# Substitutions in a minibinder against TerB

The target is the tellurite resistance protein TerB from Oscillatoriales, or possibly one domain of it. The site is a largely helical, strongly acidic surface that includes a few nonpolar side chains and an aspartate-bearing loop.

Target sequence: MKYQEIFDVEITSKQKLTPEEAVAAIVMVAVYANGQPSEEENEEAINIINTQDIFDSYSVDEFQEMIDKITKLLNEEGIGVLFRTAAESITDDLGEIAFQAVAEMVLVDQKIDEDEESFLSQLAEALDISEDVAQDMIDELIDEDEEAFS

Starting minibinder, 92 residues: SEDEELDRIEYRARYEARSAAELFAIAYEYLRALKRFLRARGISTRRIRREHYRLMRPLIRRIRGMTLRELAREVVRALRALRRLFRRMVRR

In silico complex, binder last:
């Protein structure tokens, strides 16, 4: 199974994340899942995080501090520790928001490949999102795209 | 009015931004205004948020190949496309 180095890690950081920070961290995990992203890929990820409703009240400085905190955690402790720390900090509501944000990023070109599908499946399981709910969330995003282009 | 607010933000993007970072910050401000207008009508903000991401993504990818003036023009074009989507959403 691909991504075991992310999803099978059981160690958390001593550095705590808020539930909102955990959403951002999970999107960053998705971006780094296949290795170091290009500068553009990283900026795209920061853009989708920044557009989520839960961050509408964040100042520019607060948002940047959050991204810096997550990046430091990733670099110092690794992607698996970052993911597990986020997964254990997140609430059920925000877990679904995080899953949806990753799905939105993956679906931006209106198709997903096998690696992306595998990642989304493992992410849903790790966040205690049932296979049926995860599929419904993906289908709803696809349906919205079809309406936008009709 | 809503139109006056959007016009002011577009003007700032076109004529007053001094960096790519500032342009994208102005684009976020525009999105937040549209979200506020949609919330006032009880309309979901997910579609406008996703379209904002779709419109900005190719511009982010081309920053290194564009002057600031070229990027500002493209960002304003994207914001106007987003405004058209907003208008369609509120007429339903």
């Amino acid at each position: 199974m691909k991504y075991q180095e992310i999803f099978d890690v059981e160690i958390t950081s001593k550095q705590k994340l808020t539930p909102e920070e955990a959403v951002a961290a999970i999107v960053m995990v998705a971006v780094y899942a296949n290795g170091q992203p290009s500068e553009e890929e990283n900026e795209e990820a920061i853009n989708i995080i920044n557009t989520q409703d839960i961050f509408d009240s964040y100042s520019v400085d607060e948002f940047q501090e959050m991204i810096d905190k997550i990046t430091k955690l990733l670099n110092e402790e690794g992607i698996g520790v970052l993911f597990r720390t986020a997964a254990e900090s997140i609430t059920d509501d925000l877990g679904e928001i995080a899953f949806q944000a990753v799905a939105e990023m993956v679906l931006v070109d209106q198709k997903i490949d096998e690696d992306e599908e595998s990642f989304l499946s493992q992410l849903a399981e790790a966040l205690d999102i049932s296979e049926d709910v995860a599929q419904d969330m993906i289908d709803e995003l696809i349906d919205e795209d079809e309406e936008a282009f009709s | 009015s809503e139109d006056e607010e959007l016009d002011r933000i577009e003007y700032r993007a076109r004529y007053e931004a001094r960096s790519a970072a500032e342009l994208f910050a102005i684009a976020y401000e525009y999105l937040r205004a549209l979200k506020r207008f949609l919330r006032a009508r009880g309309i979901s903000t997910r579609r406008i948020r996703r379209e904002h991401y779709r419109l900005m993504r190719p511009l982010i990818r081309r920053i290194r190949g564009m002057t600031l003036r070229e990027l500002a023009r493209e960002v304003v074009r994207a914001l106007r496309a987003l405004r058209r989507l907003f208008r369609r959403m509120v007429r339903r």

Every structure and every effect on binding described here comes from a computational prediction, not a measurement. Each variant is compared with the incumbent, the best design up to that point.

## R49->L

What happens when binder R49, in helix 3, becomes leucine?

Predicted affinity falls sharply. The arginine rests against target T51 and Q52, hydrogen-bonds to Q52 and forms a salt bridge with E104. Leucine cannot supply those polar interactions, which may explain the drop, but the variant cannot be placed reliably on the target, so its contacts are unknown.

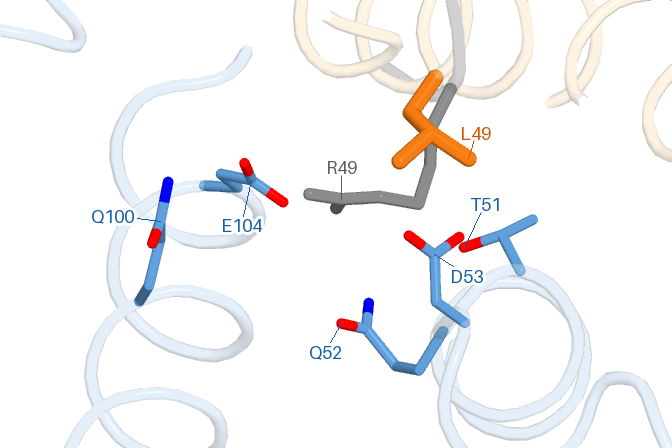
R49->L beside target T51, Q52, D53, Q100 and E104, with the old side chain gray, the new one orange and target residues blue. Each close-up shows one of several predicted models, with close polar atoms joined by dashes; the text goes by what most predictions agree on, which may be fewer bonds.

## R50->V

How does valine fare in place of the neighboring binder R50?

The variant is a poorer predicted binder. Arginine lies against target E104 and L141, hydrogen-bonds to the L141 backbone and pairs with E144 and D145. Valine keeps only the E104 contact, probably because it has neither the reach nor the charge for the rest.

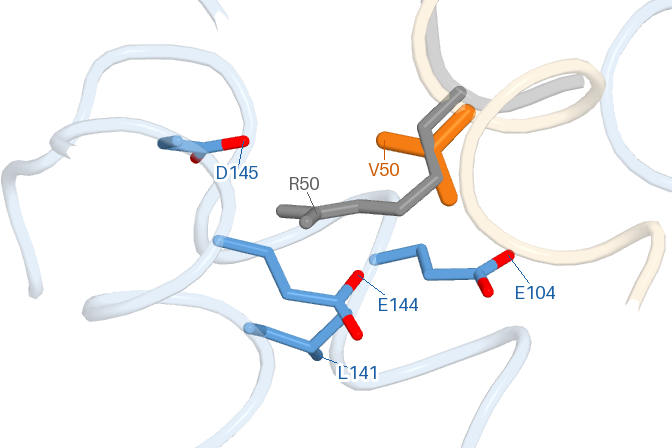
R50->V with target E104, L141, E144 and D145.

## V90->A

Does trimming V90 to alanine in binder helix 4 matter?

Predicted affinity is essentially unchanged. Neither side chain touches the target consistently. Elsewhere, binder Y28 trades its contact with target N47 for hydrogen bonds to D56 and the N50 backbone. The starting design remains the incumbent.

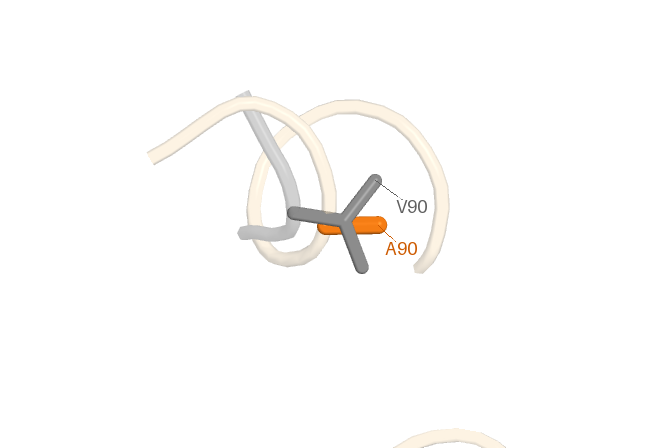
V90->A, with no target residue near enough to draw.

## R57->Y

What does tyrosine do in place of R57 in binder helix 3?

Predicted affinity holds level, and the substitution is not kept. Both residues sit against target E44 and V108, but tyrosine gives up the salt bridges to E44 and D109. This suggests that those bridges bring little net benefit, although a new hydrogen bond from binder Y53 to target E44 may compensate.

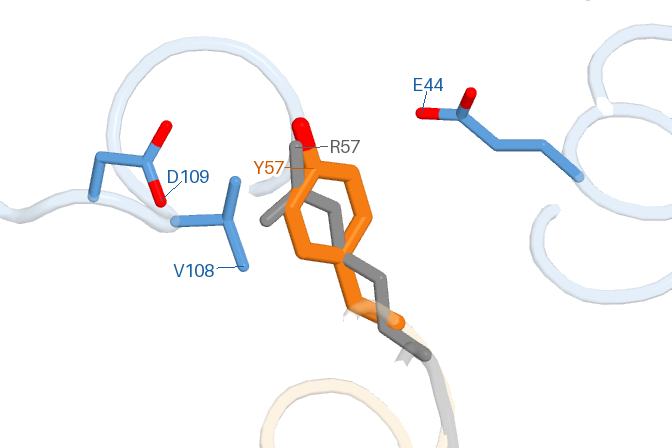
R57->Y with target E44, V108 and D109.

## R57->V

And if binder R57 becomes valine?

Predicted affinity rises sharply, and this variant becomes the incumbent. Valine also loses the salt bridges while staying against target E44 and V108. Binder Y53 now touches target N47 and hydrogen-bonds to the E44 backbone, and binder R46 exchanges its bridge to target E140 for a hydrogen bond to Q100.

Since tyrosine also removes the charge, size is the likelier explanation: a compact nonpolar group may fit beside target V108 and leave its neighbors room to settle.

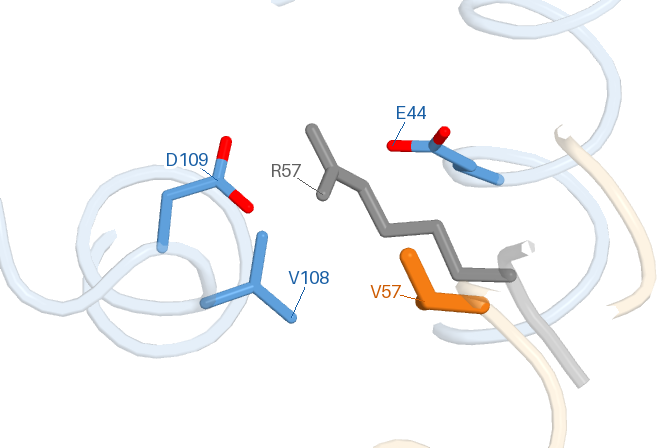
R57->V with target E44, V108 and D109.

## R46->H

What follows from putting histidine at binder R46, early in helix 3?

There is little change in predicted affinity, so arginine stays. Its hydrogen bond to target Q100 disappears, and its salt bridge with E144 gives way to a hydrogen bond. A polar contact with E144 may be enough here.

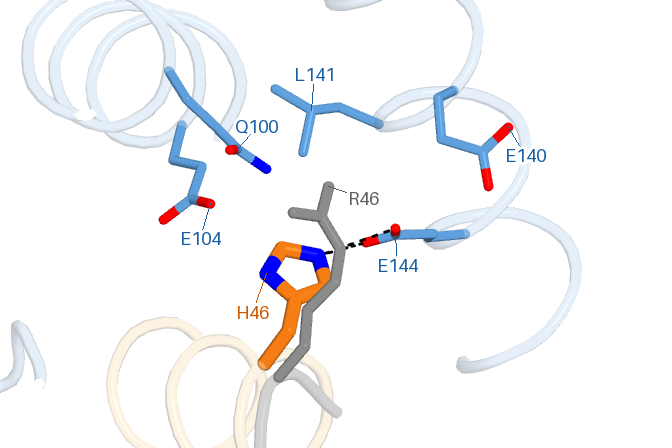
R46->H with target Q100, E104, E140, L141 and E144.

## R32->Y

How does the design respond to tyrosine at R32 in binder helix 2?

Predicted affinity decreases. Arginine leans on target D56 and hydrogen-bonds to the backbone of D56 and Y58, whereas tyrosine bonds only to the N50 backbone. Binder Y28, R46 and Y53 lose hydrogen bonds too. A flexible side chain with several donors seems better suited to this target loop than a rigid ring.

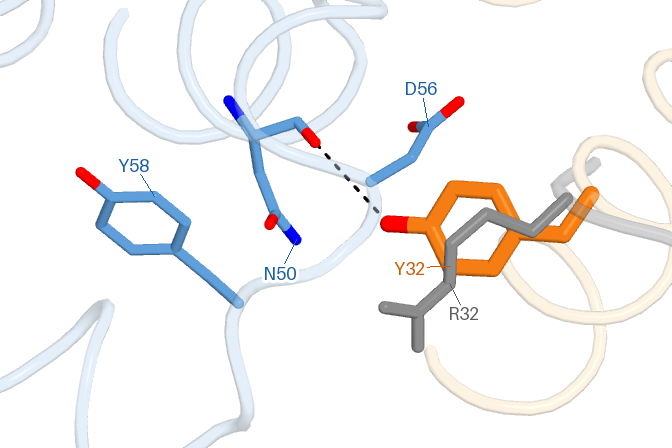
R32->Y with target N50, D56 and Y58.

## I63->K

What if I63, at the end of binder helix 3, becomes lysine?

The result is a better predicted binder, and K63 joins V57 in the incumbent. Isoleucine has no lasting target contact, while lysine reaches target E43 to form a salt bridge, a plausible source of the gain. Other contacts shift as well, including a new bridge from binder R32 to target D56.

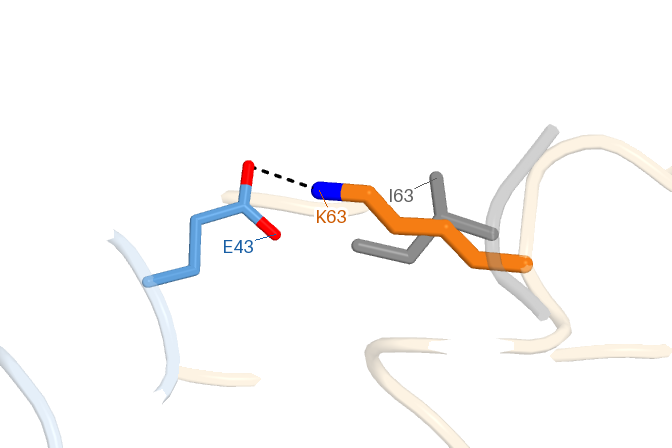
I63->K with target E43.

## K35->H

How does histidine compare with K35 in binder helix 2?

It makes a much poorer predicted binder. Lysine hydrogen-bonds to the target T51 backbone and bridges to D53 and D56. Histidine touches both aspartates and hydrogen-bonds to D56, but the salt bridges and backbone bond are gone, as is the bridge from binder R39 to target D53. A shorter, mostly neutral side chain probably serves this acidic loop badly.

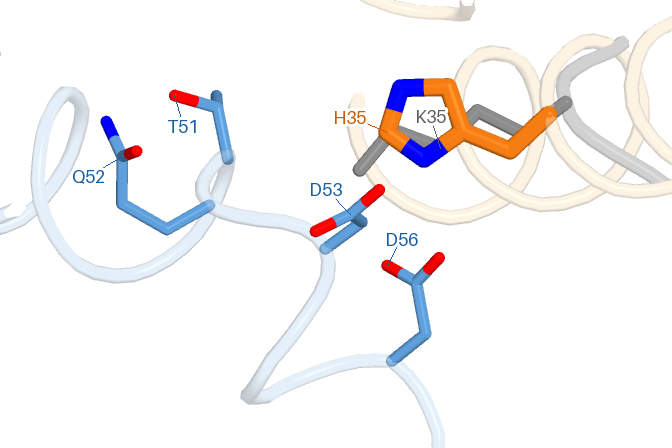
K35->H with target T51, Q52, D53 and D56.

## R92->E

What comes of reversing the charge on the binder's last residue with R92->E?

Predicted affinity stays about the same, and the incumbent stands. Neither residue has a stable partner on the target, which may be why even this acidic surface tolerates the added negative charge.

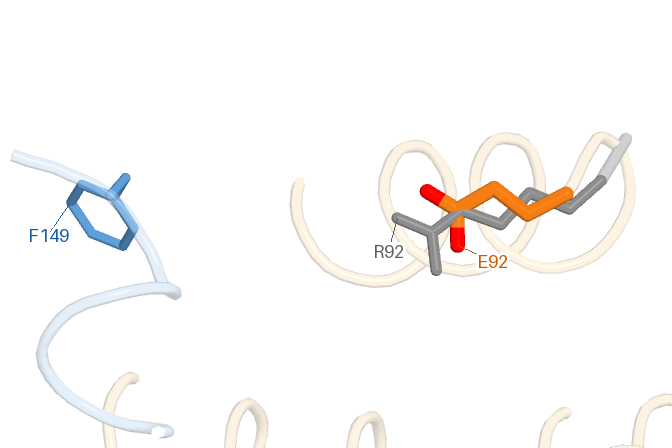
R92->E with target F149.

## R61->K

What is the effect of lysine at R61 in binder helix 3?

Predicted affinity falls steeply. Arginine forms salt bridges with target E44 and D109. Lysine still touches E44 but bridges only to D109, and binder R32 loses its bridge to target D56. The charge is the same, so arginine's longer reach and broad tip may be what lets it span these carboxylates.

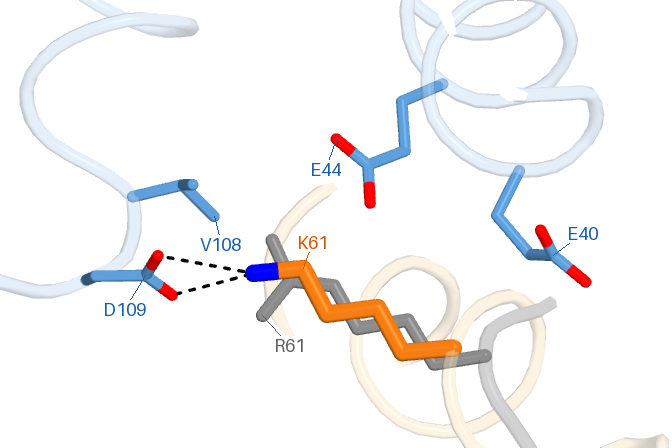
R61->K with target E40, E44, V108 and D109.

## K35->R

What about the opposite exchange, arginine for binder K35?

Predicted affinity decreases greatly. The local contacts do not explain this well, since arginine retains the bond to the target T51 backbone and the bridges to D53 and D56. Elsewhere, binder R32 loses its bridge to target D56, and binder Y53 its contact with target N47. Together with the histidine result, this suggests that the position needs lysine's slim shape as well as its charge.

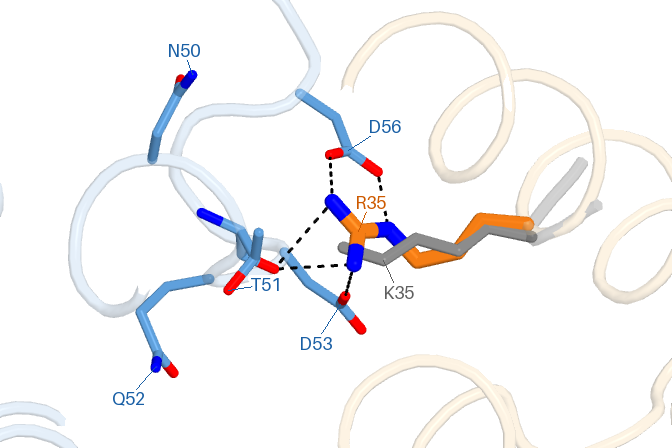
K35->R with target N50, T51, Q52, D53 and D56.

## Y53->T

How does threonine perform at Y53, midway along binder helix 3?

Predicted affinity falls. Tyrosine spreads across target N47, I48, E104, M105 and V108, covering much of the site's nonpolar surface. Threonine offers only a hydrogen bond to N47, which apparently cannot make up for the lost packing.

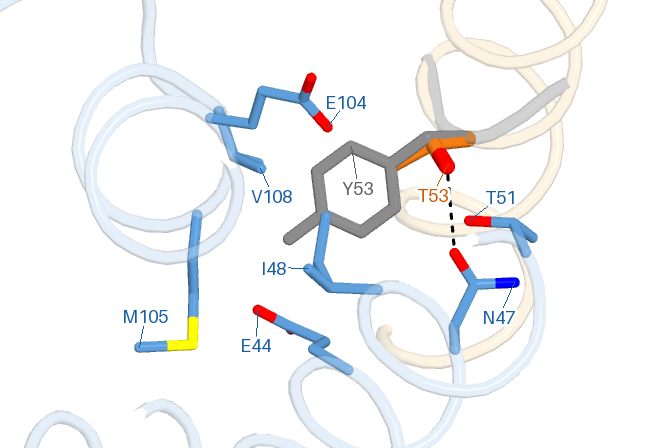
Y53->T with target N47, I48, E104, M105, V108 and nearby residues.

## R50->W

Where does tryptophan at binder R50 leave the design?

It is a comparable predicted binder, and arginine is retained. The salt bridges to target E104, E144 and D145 vanish, but the indole ring lies across E104, L107, V108 and L141. Broader packing may offset the lost charge pairs, something the small valine, tried on an earlier incumbent, could not offer.

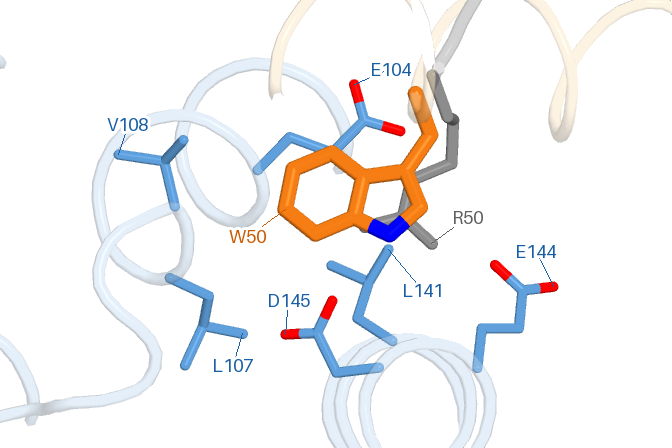
R50->W with target E104, L107, V108, L141, E144 and D145.

## R47->A

Does alanine at R47 in binder helix 3 make a difference?

Predicted affinity hardly moves, and the substitution is set aside. Although binder R46 next door is in the interface, neither arginine nor alanine at position 47 engages the target persistently.

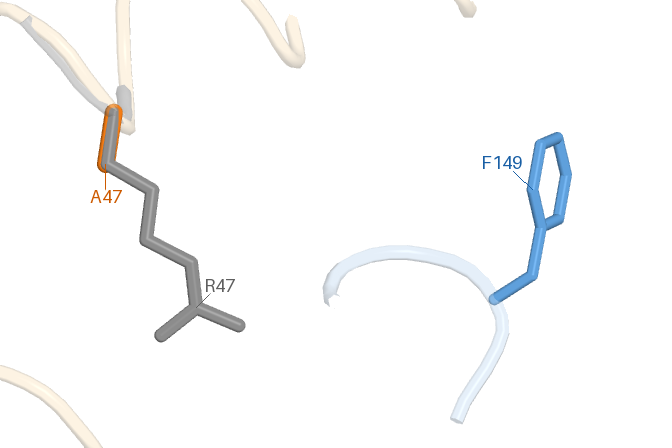
R47->A with target F149.

## Y28->F

What happens when Y28 in binder helix 2 becomes phenylalanine?

Predicted affinity is much as before, so the incumbent holds. Tyrosine contacts target N47, N50 and T51, and phenylalanine keeps N50 and T51. Binder I60 picks up target N47, and binder Y53 shifts from target E104 to E44. The hydroxyl appears dispensable.

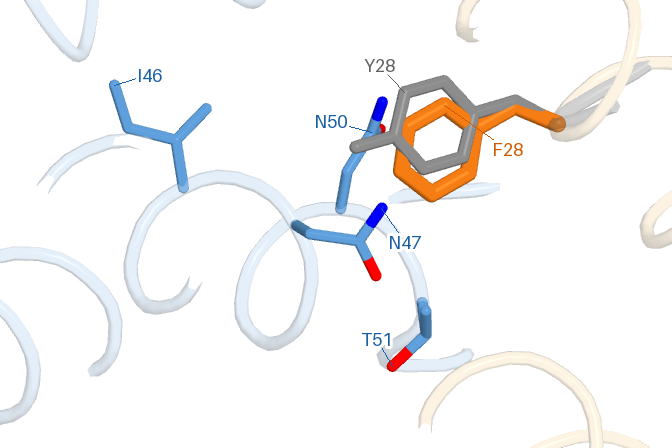
Y28->F with target I46, N47, N50 and T51.

## Y28->I

And when binder Y28 becomes isoleucine?

Predicted affinity increases, and the substitution is kept. Isoleucine stays against target N50 and T51 and releases N47, which binder I60 now touches. Binder Y53 gains packing and a backbone hydrogen bond at target E44. Phenylalanine produces nearly the same changes, so contacts alone do not explain the gain; a smaller, branched side chain may simply fit more comfortably.

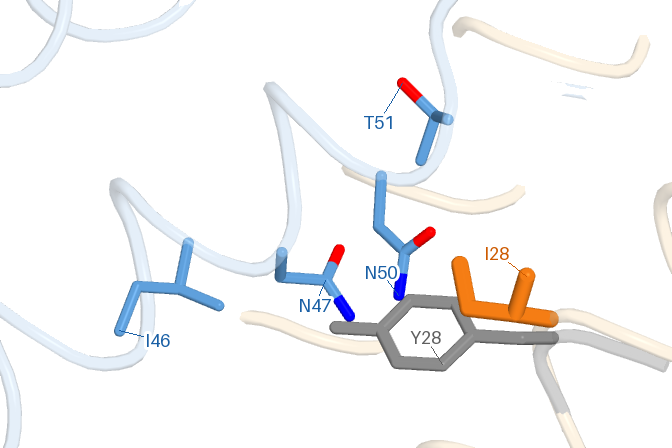
Y28->I with target I46, N47, N50 and T51.

## Y28->I, R57->V and I63->K together

The best design overall carries these three substitutions. It is a far better predicted binder than the start, and its interface is modelled with confidence.

Final sequence: SEDEELDRIEYRARYEARSAAELFAIAIEYLRALKRFLRARGISTRRIRREHYRLMVPLIRRKRGMTLRELAREVVRALRALRRLFRRMVRR

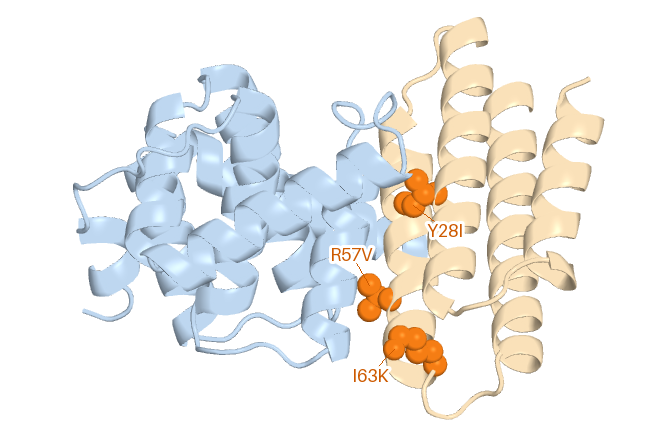
The final complex, with the target pale blue, the binder pale orange and the side chains from Y28->I, R57->V and I63->K as orange spheres.

What does this target want from a binder?

The predictions favor a nonpolar center surrounded by well-placed positive charges. In the center, they prefer a large ring at binder position 53, over target I48 and V108, with compact aliphatic residues nearby: valine at 57 and isoleucine at 28.

Around it, they favor binder R32 and K35 at the target loop bearing D53 and D56, binder R49 at target E104, binder R61 between target E44 and D109, and binder K63 beside target E43. Binder position 50 appears to need a large side chain, either arginine or tryptophan. Position 46 accepts histidine, and 47, 90 and 92 are indifferent to the substitutions tried.

The predictions argue against shrinking binder positions 50 or 53, and against the neutral replacements tried at 32, 35 and 49. They also warn against treating lysine and arginine as interchangeable: position 35 strongly favors lysine, and position 61 strongly favors arginine.